# Mutating a nanobody against catechol 2,3-dioxygenase

The target was catechol 2,3-dioxygenase from Gammaproteobacteria, an enzyme that opens the aromatic ring of catechol. The site comprised a helix, neighbouring strands and a few loop residues, with both charged and hydrophobic side chains.

Target sequence: MNSNQMVQAVDHIGFAVSSLEEAIRFWTIGLGFTLERQSEMGGAFIFEVTGTADPKVRTAIVKGPDGSRVELLEYSQGDRHGVTPPTASAIGSAHLALRVQDMHAVLGRIEQAGWKARGTPQPIPAGPRKGTLVVYVTGPDNITLELMQANE

Starting nanobody (VHH) sequence: EVQLVESGGGVVQPGGSLRLSCAASGFTISTYVLYWYRQAAGIERELIASIWPTGDIVYVDSVKGRFTISRDNSENTMYLQMNSLRAEDTGLYYCAARLLRKGEPPGPIYWGQGTLVTVSS

Numbering is sequential along each chain and follows no antibody scheme. All structures and outcomes here were computed, and none was tested by experiment.

In the starting model, the binder's CDR2 loop lay against the target helix, around target R25. Binder framework residues met the strands, while CDR3 reached target S19, E21 and E74. Each step was compared with the baseline, the best design up to that point.

## Step 1: G103R

Introduced into the binder, G103R lowered the predicted affinity. G103, in CDR3, had no steady target contact, and the variant could not be placed confidently, so contacts do not explain the loss. The loop may have needed glycine's backbone freedom. The starting design remained the baseline.

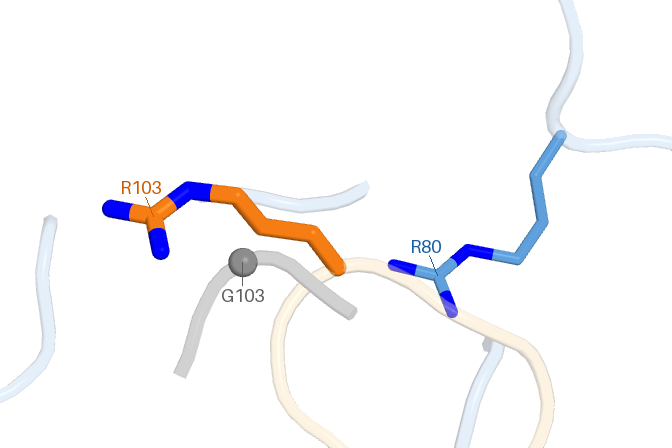
G103R near target R80, with the old side chain in gray, the new one in orange and target residues in blue. Here and below, any dashes link polar atoms that lie close in one sampled model; only those that persist from model to model count as bonds in the text.

## Step 2: P106A

The predicted binding call for P106A was a loss. P106, also in CDR3, had rested against target S19, whereas the alanine variant had no reliable pose. Proline both restrains a backbone and offers a small packing surface, and either role could have mattered. The mutation was dropped.

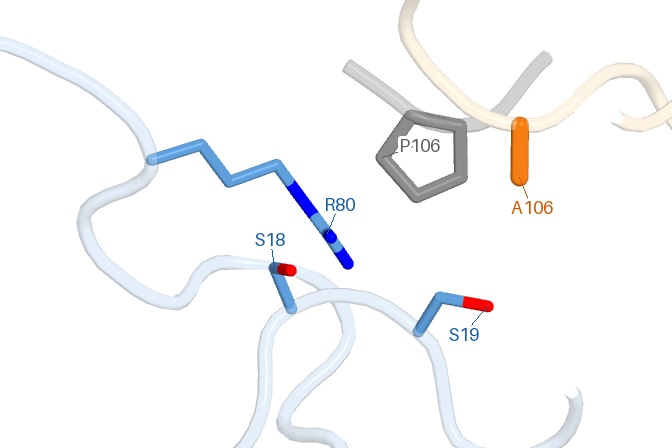
P106A beside target S18, S19 and R80.

## Step 3: P106T

Owing to P106T, the modelled complex weakened. No trustworthy pose showed what became of the contact with target S19. Threonine is closer to proline in bulk than alanine is, so this second loss suggested that the ring itself mattered. The baseline kept P106.

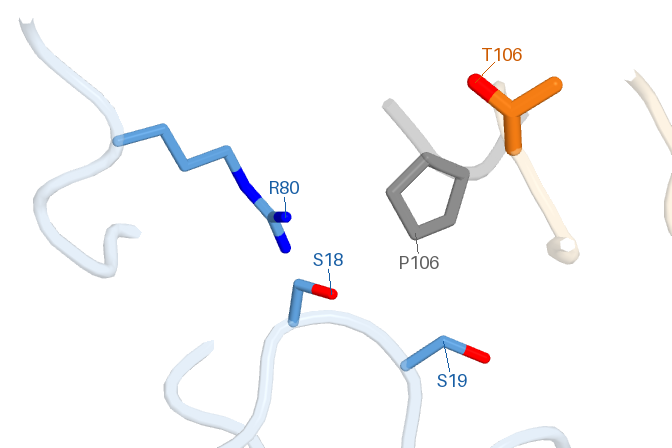
P106T laid onto the earlier design's pose, with target S18, S19 and R80.

## Step 4: V58I

With V58I, binding was predicted to improve. In CDR2, valine had touched only target L35, on a strand. Isoleucine kept that contact and also reached I24, R25 and I29 on the target helix. Its extra carbon probably filled a largely hydrophobic space between helix and strand. This design became the baseline.

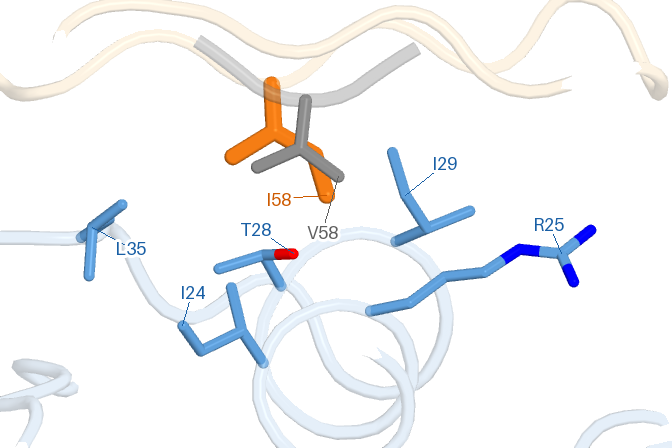
V58I among target I24, R25, T28, I29 and L35.

## Step 5: W52L and E104R

Applied together, W52L and E104R yielded a looser predicted binder. W52, in CDR2, had covered target E21, E22 and R25, but leucine reached only R25. CDR3 position 104 had no steady contact before or after. Elsewhere, binder V33 gained packing against target E21, binder Y35 a hydrogen bond to it, and binder R98 a salt bridge with target E74.

Losing the broad aromatic face plausibly outweighed those gains, although neither mutation was tested alone. Both were discarded.

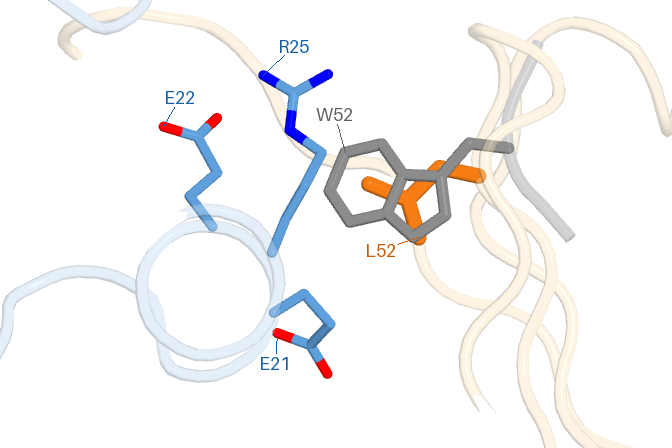
W52L against target E21, E22 and R25.

## Step 6: T54E and R98W

Introducing T54E and R98W severely compromised the predicted affinity. T54, in CDR2, had hydrogen-bonded to target R25. R98, in CDR3, had formed a salt bridge with target E21, despite lying near the like-charged target R58.

The variant's placement was uncertain. Replacing a charge partner with a bulky neutral ring was a plausible cause, but the effect of T54E could not be separated from it. Neither was kept.

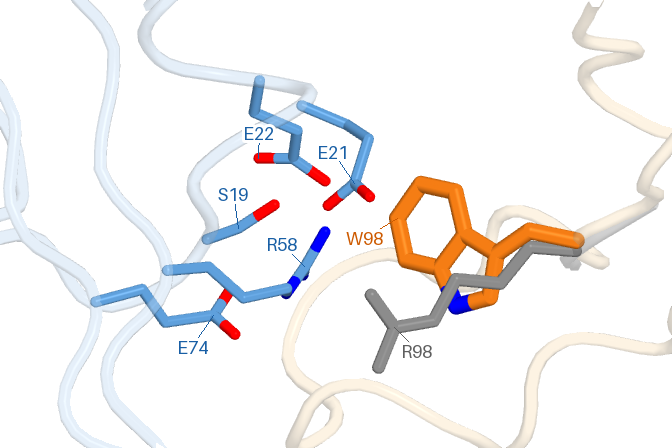
R98W with target S19, E21, E22, R58 and E74.

## Step 7: P106Y

For P106Y, the computed call was a large loss of binding. In this baseline P106 only grazed target S19, yet the tyrosine variant found no convincing pose. Small, polar and aromatic replacements had now all fared worse, which pointed to proline's role in shaping CDR3 more than to its contact. Proline stayed.

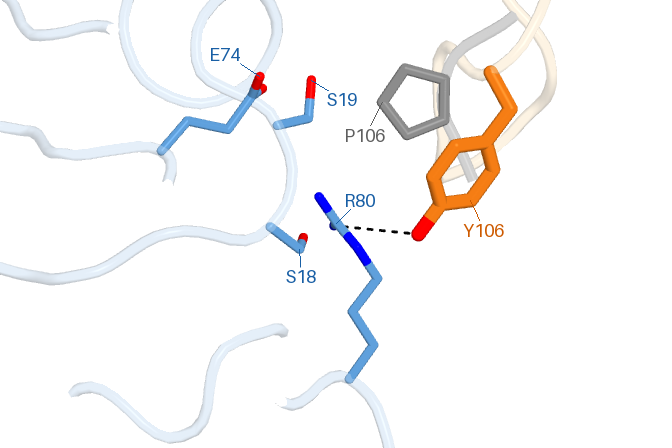
P106Y near target S18, S19, E74 and R80.

## Step 8: D56I

With D56I, the modelled complex weakened sharply. D56, in CDR2, had made a salt bridge with target R25 and leaned against target I29. Isoleucine might suit that hydrophobic neighbour, but it cannot pair with arginine's charge. That was the likely cost, though the new pose was too uncertain to read. The baseline was unchanged.

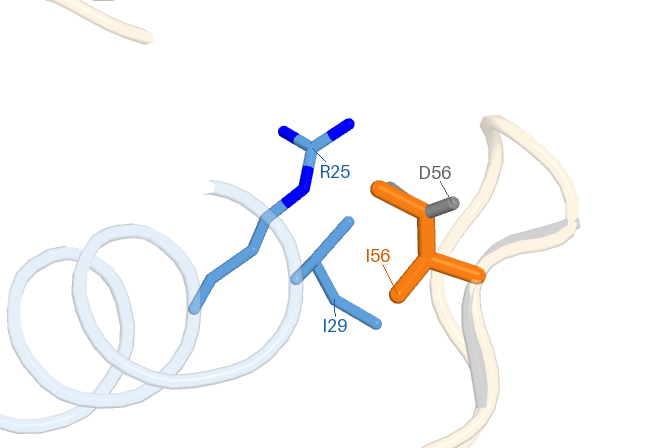
D56I laid onto the earlier design's pose, beside target R25 and I29.

## Step 9: D56W

Binding was predicted to be badly compromised by D56W. Tryptophan offered more surface than aspartate but no charge for target R25, and again no dependable pose emerged. The two hydrophobic replacements together suggested that this position needed a small acidic side chain, and D56 was retained.

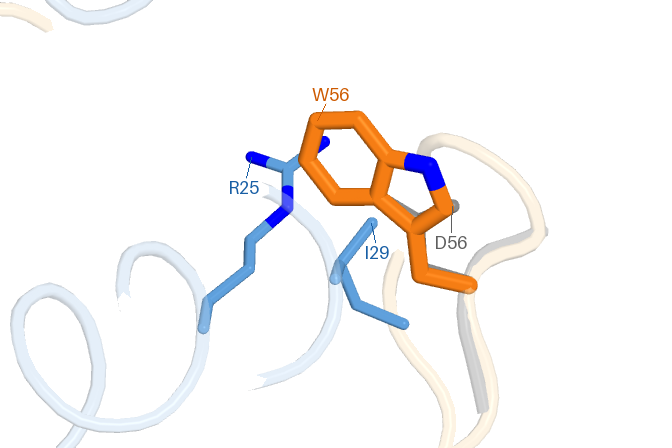
D56W laid onto the earlier design's pose, beside target R25 and I29.

## Step 10: K102E

K102E yielded a binder predicted to be about equivalent to the baseline. The CDR3 lysine had only brushed target Q112, and glutamate made no lasting contact. Binder E44 also came near the like-charged target E40. Position 102 was apparently too peripheral for a charge reversal to matter much, and the mutation was not carried forward.

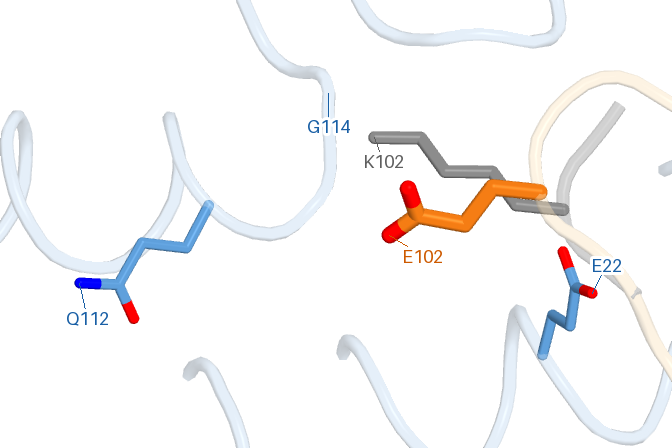
K102E with target E22, Q112 and G114.

## Step 11: W52N

Introduced into the binder, W52N greatly reduced the expected affinity. Tryptophan had spanned target E21, E22 and R25, while the asparagine variant could not be positioned reliably. Long charged side chains have hydrocarbon stems on which a ring can lie, and a small amide probably covered too little of them. The baseline stood.

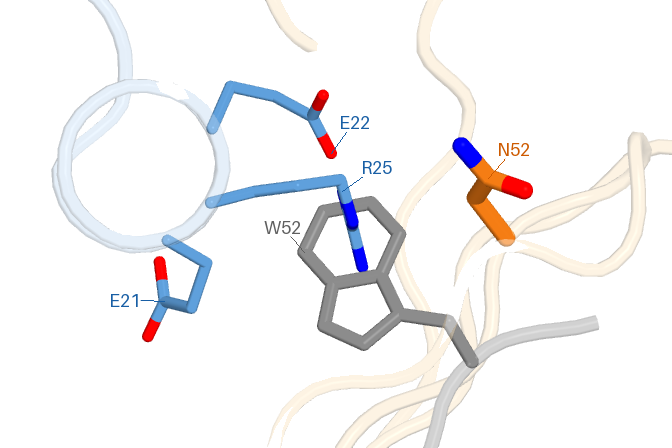
W52N against target E21, E22 and R25.

## Step 12: T54D

The predicted binding call for T54D was a gain. The hydrogen bond to target R25 became a salt bridge, and binder L47 gained a backbone hydrogen bond to target Q38. A second carboxylate near binder D56 probably complemented the arginine better than a neutral hydroxyl had.

The acidic T54E had been part of a large loss in step 6, but that could have reflected R98W or glutamate's extra length. T54D joined V58I in the baseline.

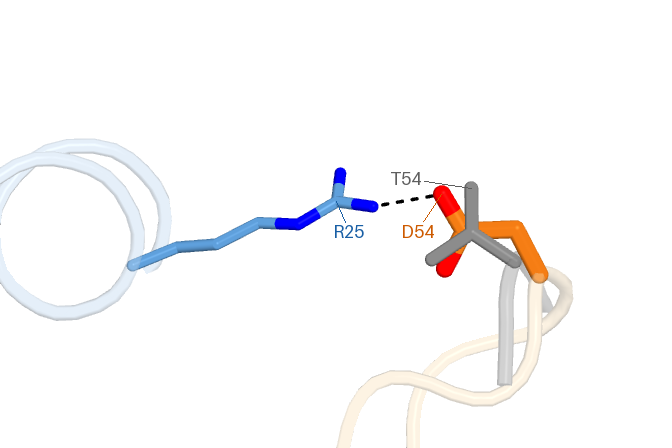
T54D beside target R25.

## Step 13: P105R

After P105R, the modelled complex stayed about as stable as before. Neither side chain held a steady target contact, although binder Y37 gained a hydrogen bond to target R58. Unlike its CDR3 neighbour P106, this proline seemed replaceable. With no clear benefit, the mutation was left out.

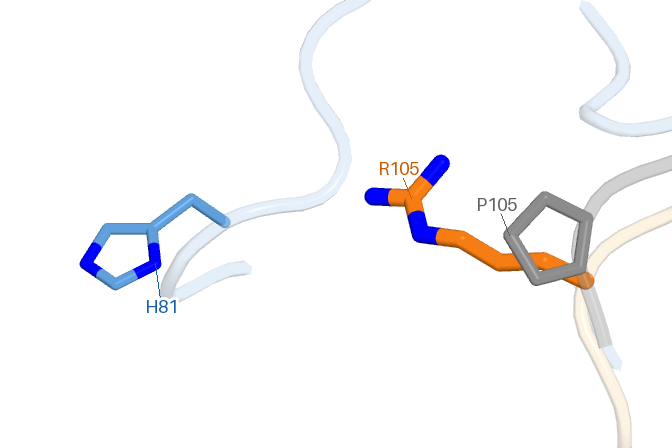
P105R near target H81.

## Step 14: W52K

With W52K, binding was predicted to suffer heavily. Lysine might have paired with target E21 or E22, but it lacked tryptophan's flat face and would bring positive charge near target R25. No credible pose was available to show which mattered. The missing ring was the feature it shared with leucine and asparagine, and W52K was also discarded.

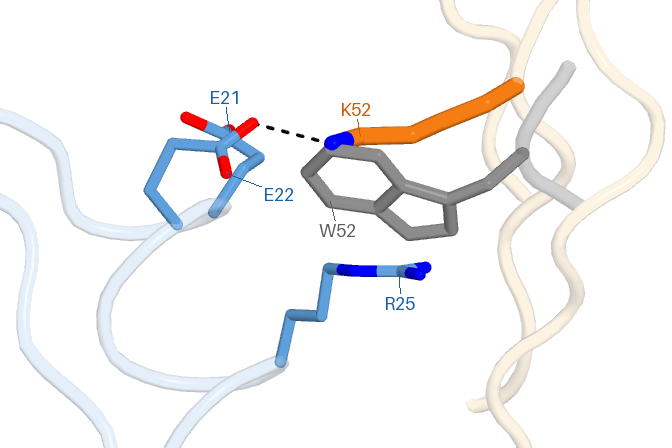
W52K against target E21, E22 and R25.

## Step 15: I29V and W52Y

Applied together, I29V and W52Y yielded a tighter predicted binder. Binder position 29, in CDR1, made no steady target contact with either side chain. Y52 no longer touched target E22, but it lay against E21 and R25 and added a hydrogen bond to the E21 backbone.

Elsewhere, binder Y35 and Y37 gained hydrogen bonds to target E21 and Q38, respectively, and binder D56 settled against target R25. Binder L47 lost its backbone hydrogen bond to target Q38, and binder D61 its packing against target E36.

Tyrosine plausibly helped by keeping an aromatic face while adding a hydroxyl, but a contribution from I29V could not be excluded. Both were kept.

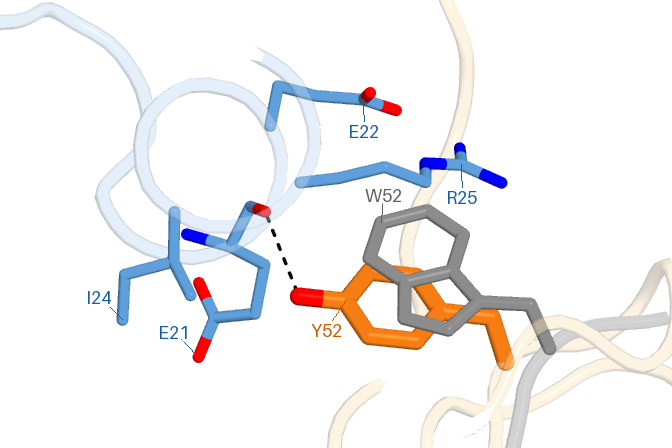
W52Y among target E21, E22, I24 and R25.

## The resulting design

The best design carried I29V, W52Y, T54D and V58I. It was predicted to bind far better than the start, and its interface was modelled with confidence.

Final sequence: EVQLVESGGGVVQPGGSLRLSCAASGFTVSTYVLYWYRQAAGIERELIASIYPDGDIIYVDSVKGRFTISRDNSENTMYLQMNSLRAEDTGLYYCAARLLRKGEPPGPIYWGQGTLVTVSS

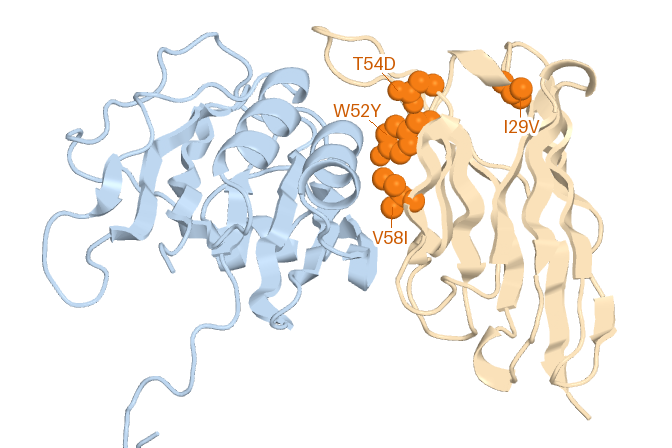
The whole final complex, with the target in pale blue, the binder in pale orange and the side chains that differ from the start as orange spheres.

## What this target wants from a binder

The predictions favored a CDR2 fitted around target R25. That meant aspartates at binder positions 54 and 56 to pair with its charge, an aromatic ring at 52 to lie across target E21 and R25, and isoleucine at 58 to bridge the target helix and L35.

In CDR3, they favored proline at 106. Binder R98, paired with target E21 and E74, also looked worth keeping, though it was never mutated alone. Binder Y35 and the framework residues Y37, L47, V60 and D61 supplied hydrogen bonds and packing at target E21, T34, L35 and Q38, but went untested.

The predictions argued against non-aromatic side chains at binder position 52, hydrophobic ones at 56, arginine at 103 and replacement of P106. Changing the charge at binder position 102 or 105 offered no clear predicted gain.